Substitutions in a nanobody against a DUF2190 family protein

The target is a DUF2190 family protein from Gammaproteobacteria.

Target sequence: MAKNYIHDGATIEFTAVADVKSGDVVAVSSVVVVAINDVASGDKGLGHTCGVWDLPKAEGTTFNQGVSVYLKDGEIGVDNTGVYAGKAWSAGVNGETVATVKLDTKAD

Starting nanobody, numbered sequentially along the chain: QVQLVETGGGLVQPGGSLRLSCTASGFTSSYGRMNWVRQAPGKGLEWLSGISSSTGFTYYADSVKGRFTISRDNAKNTLYLQMNSLQPDDTAVYFCAKYRPGSPDWDFDVSRMIWGQGTQVTVSS

Here is the predicted structure of the unmutated complex.
């Protein structure tokens, strides 16, 4: 058994820079997470680092299933100046405000 | 801190028009959906209209579609609601509200929103 194992990395602790509600998508530096709990600004909270989540998307944003998506200003899209969030689990549909995203990390 | 301030309310006769303004401060203005919500006397909150800050796409409740027009001026961090053909049942306190960035916004959920103080609109003869 490897003695340097800690845990599976399914959650991460973060310090909130603004008030956060459970279910909010948050960038922790280069990692996009979904907040597990409500967290006041300045407090520590926990975030999910994996799984498939419904996340906010601008209505006019479209993309194919499976593309890389990014979090920018609280919205999922294809603008790669945002923080990499993961892969589109389904297509981003014009006229909808929901993106279904598999959270992921990647090497820069 | 984010603050939203509504103005432009008042007394108007049936069939009249008003334009409400909501000025935002304390955050990056281009992000998240901004919304108008009203509360009639003794009633619950009713979502009326929303506009995407990033794309400008607009949404309307059926009760106001065709009579109300939402718009924004990002340079001034100001949201507008043009209300036409007002009737007595439009009498309410009108609030500007915005979802917190990154918060699920596809269902109306007051707990995820930042609110202004409201402005009174009264439609009466």
């Amino acid at each position: 058994m490897a003695k340097n194992y800690i845990h599976d990395g399914a959650t991460i602790e973060f310090t909130a820079v603004a008030d956060v509600k459970s279910g909010d998508v948050v960038a922790v530096s280069s990692v996009v997470v979904v907040a597990i709990n409500d967290v006041a600004s300045g407090d520590k909270g926990l975030g999910h680092t994996c799984g498939v989540w419904d996340l906010p998307k601008a209505e006019g944003t479209t993309f194919n299933q499976g593309v890389s998506v990014y979090l920018k200003d609280g919205e999922i899209g294809v603008d790669n100046t945002g923080v990499y969030a993961g892969k589109a689990w389904s297509a981003g549909v014009n006229g909808e405000t929901v993106a279904t995203v598999k959270l992921d990390t990647k090497a820069d | 801190q984010v603050q939203l301030v509504e103005t432009g309310g008042g007394l108007v006769q049936p069939g009249g028009s008003l334009r409400l303004s909501c000025t935002a401060s304390g955050f990056t203005s281009s992000y998240g959906r901004m919304n108008w919500v009203r509360q009639a006397p003794g009633k619950g909150l009713e979502w009326l209209s929303g506009i995407s800050s990033s794309t400008g796409f607009t949404y309307y409740a059926d009760s106001v579609k065709g009579r109300f027009t939402i718009s924004r001026d990002n340079a001034k961090n100001t949201l507008y609601l043009q209300m036409n053909s007002l009737q007595p049942d439009d009498t309410a306190v009108y609030f500007c509200a915005k979802y917190r960035p990154g918060s699920p916004d596809w269902d109306f959920d007051v707990s995820r929103m930042i609110w202004g103080q409201g402005t009174q609109v009264t439609v009466s003869s």

All structures and effects on binding described here are a model's predictions, and none has been measured.

Is the predicted effect of p.Ser103Val with p.Pro104Ala on affinity positive, negative, or null? In the binder's CDR3, Ser103 hydrogen-bonds to target Asp24, and Pro104 rests against target Gly23. The effect is strongly negative, so the starting design remains the parent sequence, the one to beat. The variant cannot be placed reliably on the target. Losing the hydroxyl or the rigid proline ring could each be responsible.

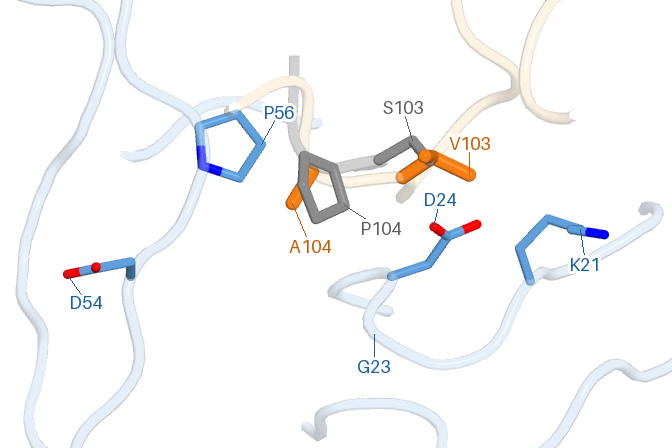
The p.Ser103Val and p.Pro104Ala variant overlaid on the parent pose near target Gly23 and Asp24, with old side chains gray, new ones orange and target residues blue. Each close-up shows one of several predicted models, with close polar atoms joined by dashes; the discussion ignores those that don't recur across predictions.

Is the p.Tyr31Glu variant, which replaces a CDR1 ring lying against target Asp73, predicted to bind more strongly? No, it appears to bind more weakly and is set aside. Its pose is uncertain, but glutamate plausibly brings charge repulsion where tyrosine offers a neutral surface.

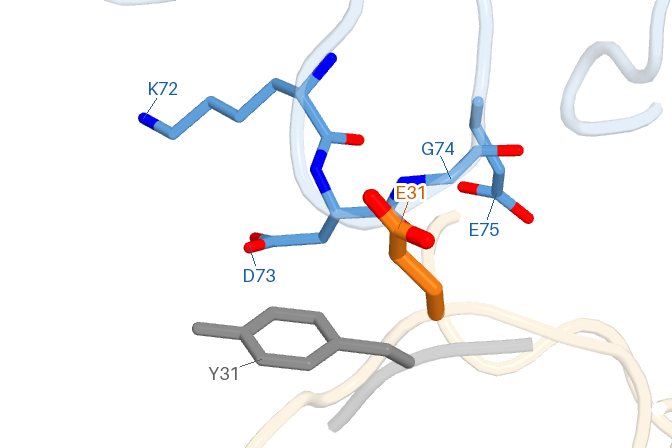
The p.Tyr31Glu variant overlaid on the parent pose beside target Asp73, Gly74 and Glu75.

What consequence does p.Trp106Thr have for binding? In CDR3, Trp106 lies across target Asp54, Leu55, Pro56 and Val98. Predicted binding becomes much weaker, and tryptophan stays. No dependable pose emerges, and threonine is probably too small to cover this largely nonpolar patch.

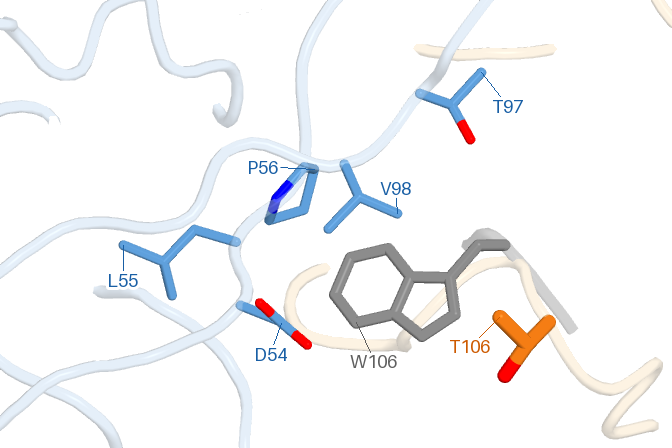
The p.Trp106Thr variant overlaid on the parent pose at target Asp54, Leu55, Pro56 and Val98.

Is the interaction likely to be reinforced by p.Asp105Tyr with p.Val110Pro? In CDR3, Asp105 only grazes target Pro56 and Thr97, while Val110 has no lasting contact. Yes, it is likely reinforced, and this variant becomes the parent sequence. Tyr105 packs against target Pro56 and Thr97 and hydrogen-bonds to the backbone of target Lys57, while binder Arg33 gains a salt bridge to target Glu59. The ring probably fills space that aspartate leaves open. Pro110 makes no steady contact but might stiffen the loop, so neither substitution can take sole credit.

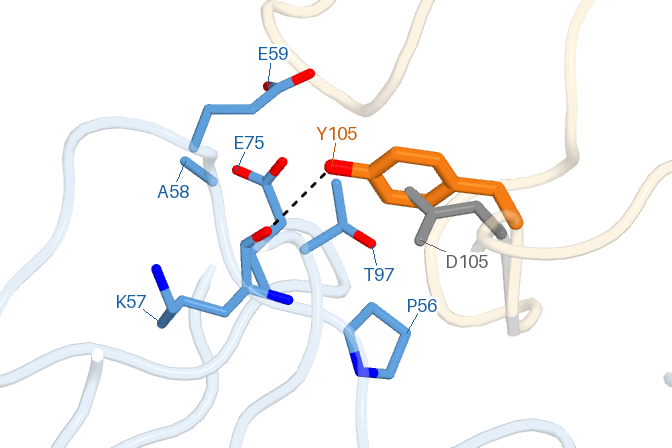
The p.Asp105Tyr substitution beside target Pro56, Lys57, Glu75 and Thr97.

Is p.Arg112Asp predicted to enhance affinity, reduce it, or leave it alone? In CDR3, Arg112 leans on target Lys21, hydrogen-bonds to the backbone of target Ser22 and forms a salt bridge with target Asp24. Computed affinity falls sharply, and the variant is dropped. It has no reliable pose, plausibly because a negative charge now faces the former salt-bridge partner.

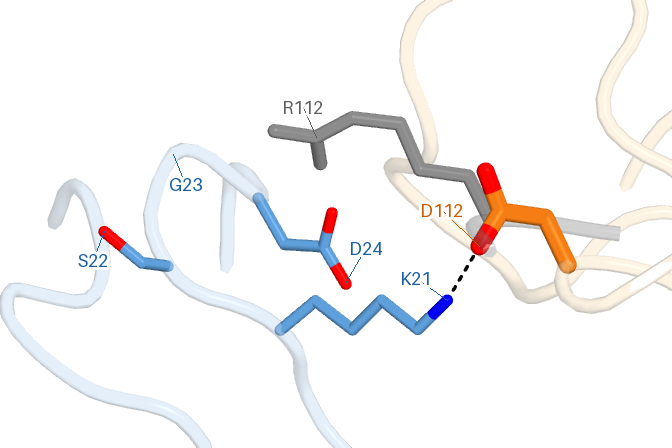
The p.Arg112Asp substitution near target Lys21, Ser22 and Asp24.

How should p.Tyr31Trp with p.Gly102Asp rank against the parent sequence? Here binder Tyr31 touches target Pro56, Gly74 and Glu75, and Gly102 in CDR3 hydrogen-bonds backbone to backbone with target Val25. The variant ranks far below in predicted binding and is not kept. Its placement is unresolved. The close backbone pairing may leave no room for aspartate, though the bulkier tryptophan could also be at fault.

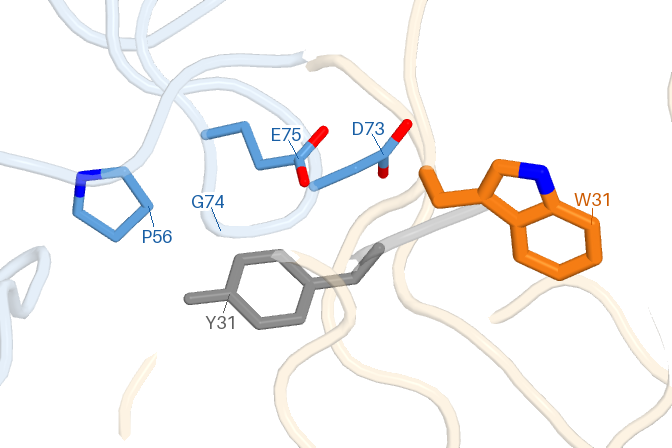
The p.Tyr31Trp substitution among target Pro56, Asp73, Gly74 and Glu75.

Does p.Arg112His, replacing the arginine that engages target Lys21, Ser22 and Asp24, have a positive, negative, or null effect on affinity? The predicted effect is negative, so arginine stays. His112 keeps the contacts with target Lys21 and Ser22, but the salt bridge disappears, as does the packing of binder Pro104 against target Gly23. Histidine is shorter and mostly neutral, which suggests that reach and positive charge matter here.

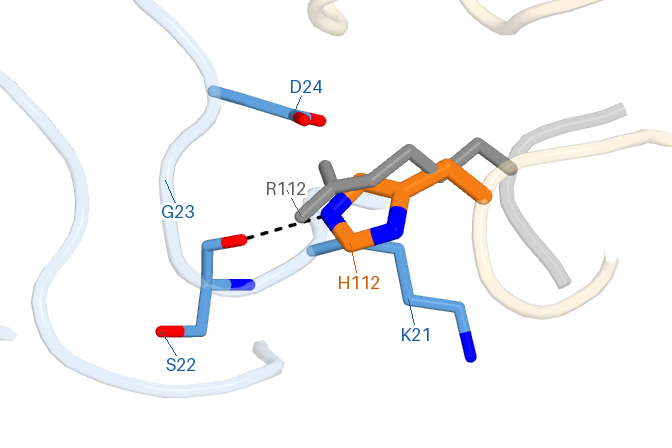
The p.Arg112His substitution beside target Lys21, Ser22, Gly23 and Asp24.

Is the p.Gly32Phe variant predicted to bind more strongly? This CDR1 glycine hydrogen-bonds through its backbone to target Glu75. Yes, the variant appears to bind much more strongly in the model and becomes the parent sequence. Phe32 settles against target Asp73, and the binder's CDR2 gains contacts too: Ser53 hydrogen-bonds to target Glu75, Ser54 bonds to the backbone of target Gly60, and Phe57 meets target Gly95. Besides adding surface, the ring may help seat the neighbouring loop.

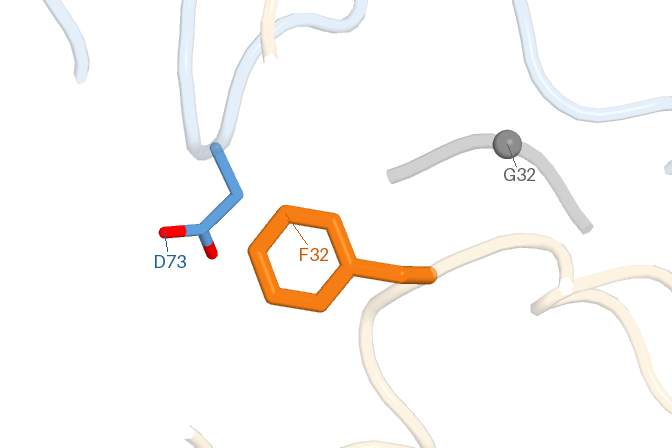
The p.Gly32Phe substitution at target Asp73, with the earlier binder overlaid on the new pose.

What happens to binding when p.Ser103Ala removes the hydroxyl that bonds to target Asp24? Predicted binding becomes weaker, and serine is retained. Ala103 only brushes target Asp24 and Pro56. Since little else about the side chain changes, the missing hydrogen bond is the likely cause.

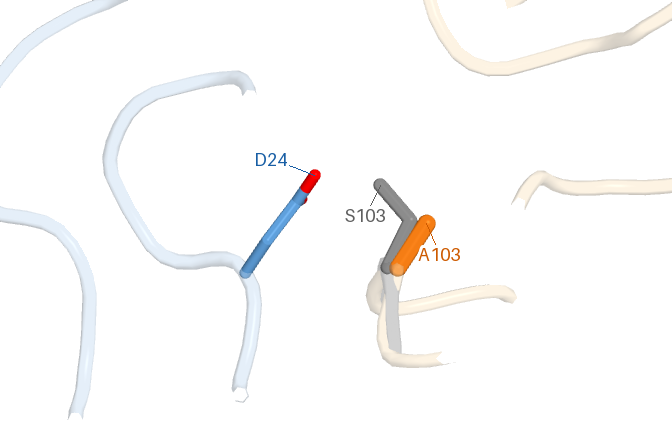
The p.Ser103Ala substitution opposite target Asp24.

Is the interaction likely to be reinforced by p.Phe57Gln, at a CDR2 ring that covers target Glu59 and Gly95? No, it is likely to be badly undermined, and the parent sequence stands. The model finds no convincing arrangement for the complex. A flexible, polar glutamine is presumably a poor replacement for a flat packing surface.

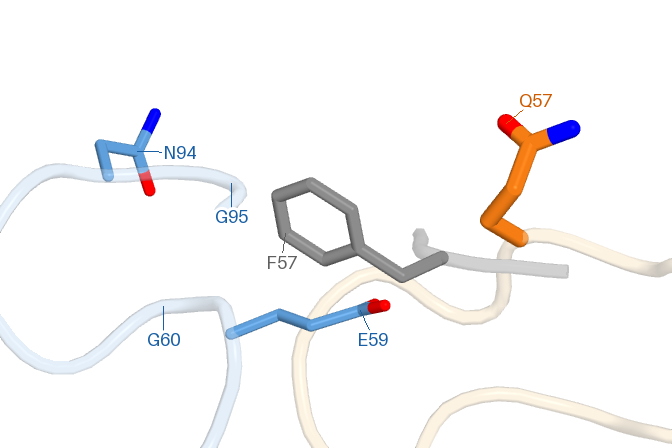
The p.Phe57Gln substitution near target Glu59, Gly60, Asn94 and Gly95.

Is p.Ser54Ile affinity-enhancing, affinity-reducing, or affinity-neutral? In CDR2, Ser54 hydrogen-bonds to the backbone of target Gly60. The substitution is predicted to be strongly affinity-reducing and is discarded. Ile54 touches target Ala58, but the hydrogen bond is gone and binder Phe57 loses target Glu59 and Gly95. Although binder Trp106 picks up target Thr97, the larger, branched side chain seems to unseat CDR2.

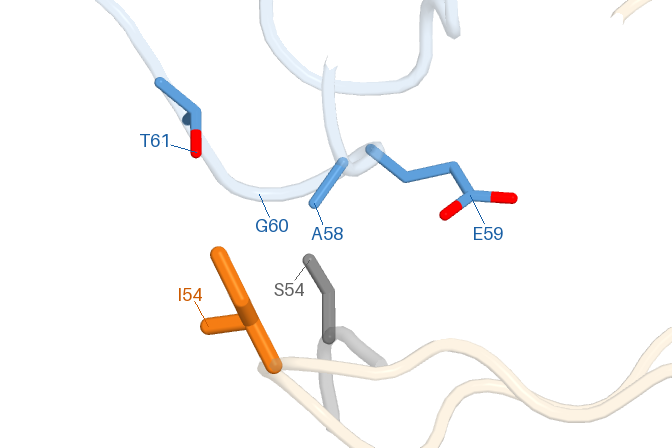
The p.Ser54Ile substitution beside target Ala58, Glu59 and Gly60.

Where does p.Ser103His with p.Arg112Trp rank against the parent sequence? Both original residues engage target Asp24, and the arginine also contacts target Lys21 and Ser22. The variant ranks far below in modelled binding and goes no further. No clear pose is found. Bulky rings may disrupt the polar contacts around target Asp24, though their separate effects are unknown.

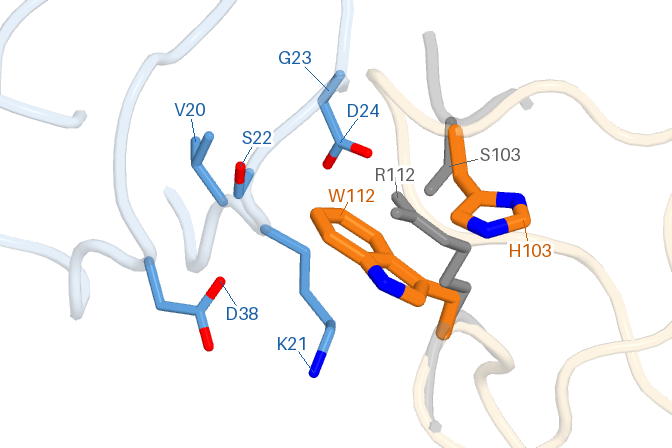
The p.Ser103His and p.Arg112Trp variant overlaid on the parent pose near target Lys21, Ser22 and Asp24.

Is the effect of p.Ser52Val with p.Tyr105Leu positive, negative, or null? In CDR2, Ser52 hydrogen-bonds to target Glu59. Binder Tyr105 now packs against target Pro56, Glu75 and Thr97, and hydrogen-bonds to that glutamate and the backbone of target Lys57 and Ala58. The effect on predicted affinity is strongly negative, and neither substitution is kept. The pose is doubtful, but neither new side chain can form hydrogen bonds, so either could explain the loss.

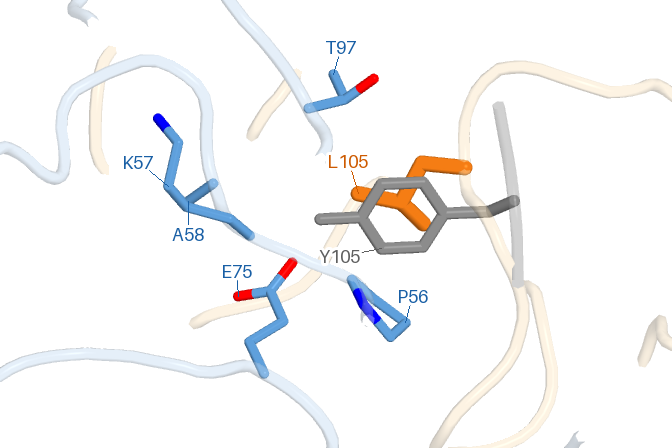
The p.Tyr105Leu substitution overlaid on the parent pose among target Pro56, Lys57, Ala58, Glu75 and Thr97.

Is the p.Ser103Asn variant, with an amide replacing the hydroxyl that bonds to target Asp24, predicted to bind more strongly? No, it appears to bind far more weakly and is rejected. The model cannot settle on a placement. Asparagine can donate hydrogen bonds, so the result suggests that size and geometry count here as well as polarity.

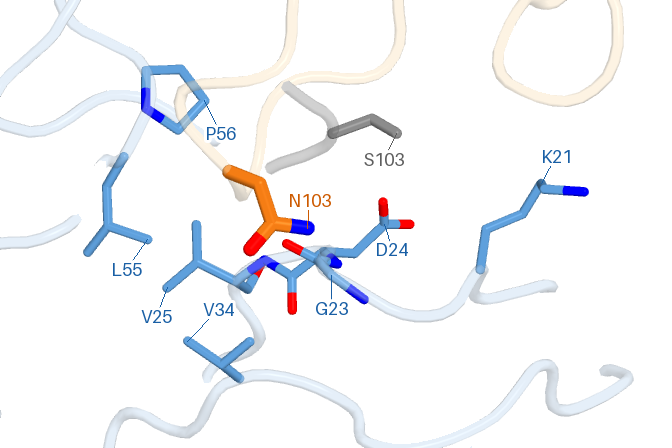
The p.Ser103Asn variant overlaid on the parent pose near target Gly23, Asp24, Val25 and Pro56.

What consequence does p.Pro104Leu with p.Ser111Asn have? In CDR3, Pro104 sits against target Gly23, while Ser111 just skims target Lys21. Predicted binding becomes much weaker, leaving the parent sequence unchanged. There is no trustworthy pose to inspect. Leucine might crowd the target backbone or loosen the loop, but asparagine may contribute too.

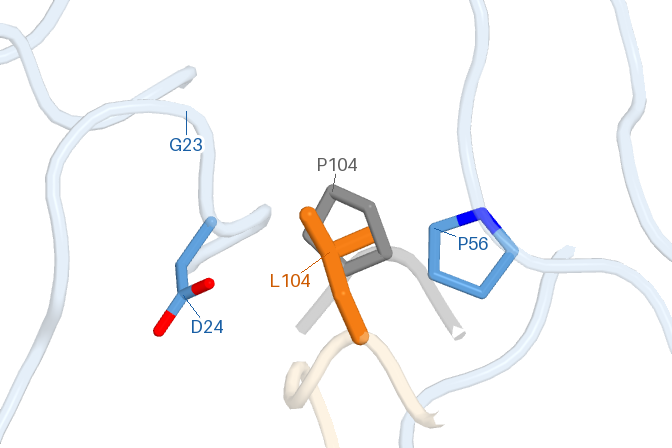
The p.Pro104Leu substitution beside target Gly23, Asp24 and Pro56.

Are p.Phe57His and p.Tyr105Asn together likely to reinforce the interaction? Binder Phe57 covers target Glu59 and Gly95, and binder Tyr105 engages target Pro56 through Ala58, Glu75 and Thr97. No, they are predicted to undermine it severely and are not carried forward. His57 has no persistent contact, and Asn105 offers only a hydrogen bond to target Thr97. Binder Phe32 also loses target Asp73, and binder Ser53 loses target Glu75, suggesting that one or both original rings support the wider interface.

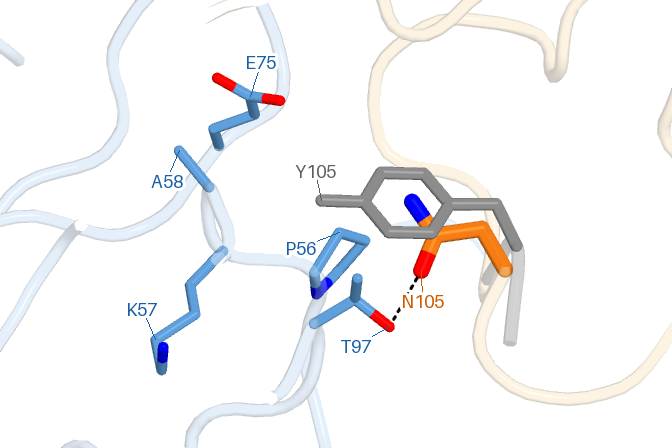
The p.Tyr105Asn substitution among target Pro56, Lys57, Ala58, Glu75 and Thr97.

Does p.Pro104Gly with p.Arg112Ala enhance affinity, reduce it, or leave it unchanged? The proline touches target Gly23, and the arginine holds target Lys21, Ser22 and Asp24. The pair greatly reduces predicted affinity and is dropped. The binder's position becomes uncertain, perhaps through a floppier loop, the missing salt bridge, or both.

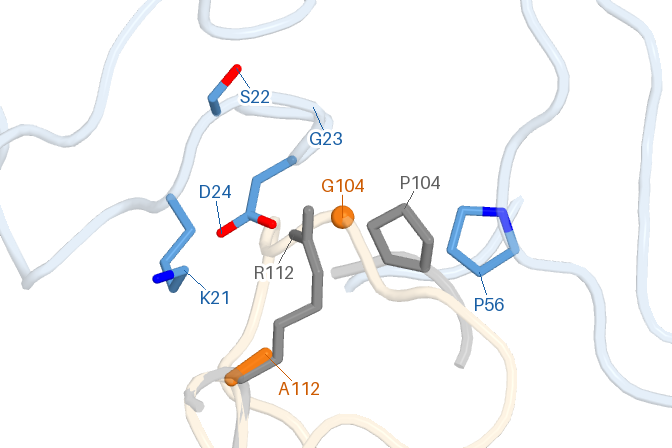
The p.Pro104Gly and p.Arg112Ala variant overlaid on the parent pose along target Lys21 through Asp24.

How should p.Ser54His with p.Ser111Tyr rank against the parent sequence? Binder Ser54 bonds to the backbone of target Gly60, and binder Ser111 scarcely reaches target Lys21. The variant ranks far below in predicted binding, so both serines stay. Without a well-defined pose, contacts cannot explain the result, though crowding by either ring is plausible.

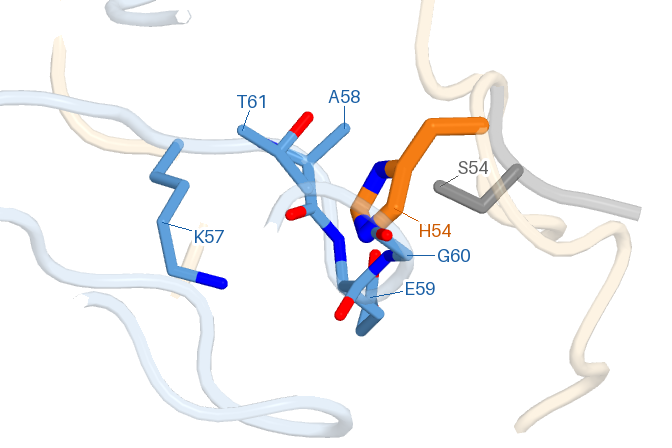
The p.Ser54His substitution overlaid on the parent pose near target Ala58, Glu59, Gly60 and Thr61.

Which design ranks highest overall? It carries p.Gly32Phe, p.Asp105Tyr and p.Val110Pro, has a confidently modelled interface, and is predicted to bind far better than the start.

Its sequence: QVQLVETGGGLVQPGGSLRLSCTASGFTSSYFRMNWVRQAPGKGLEWLSGISSSTGFTYYADSVKGRFTISRDNAKNTLYLQMNSLQPDDTAVYFCAKYRPGSPYWDFDPSRMIWGQGTQVTVSS

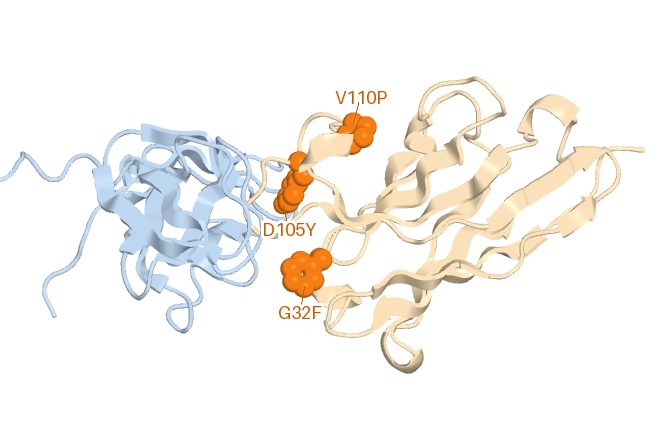
The whole final complex, with the target pale blue, the binder pale orange and side chains that differ from the start as orange spheres.

What does this target want from a binder? The predictions favor a CDR3 that fits closely along target Lys21 through Val25, with Gly102 for backbone pairing, Pro104 against target Gly23, and both the small hydroxyl of Ser103 and the long, positive Arg112 at target Asp24. They also favor aromatic binder residues: Tyr105 and Trp106 around target Pro56, Tyr31 and Phe32 at target Asp73, and Phe57 over target Glu59 and Gly95. Polar contacts complete the modelled interface, with binder Arg33, Ser52 and Tyr59 at target Glu59, binder Ser53 at target Glu75, and binder Ser54 at target Gly60. Binder positions 52, 102, 104 and 105 change only in paired substitutions, and 33, 53 and 59 are never varied, so their individual needs are less certain.

The predictions argue against acidic residues at binder positions 31 and 112, small or polar replacements for the rings at 57 and 106, added bulk at 54 and 103, and giving up either the hydroxyl or the positive charge that meets target Asp24.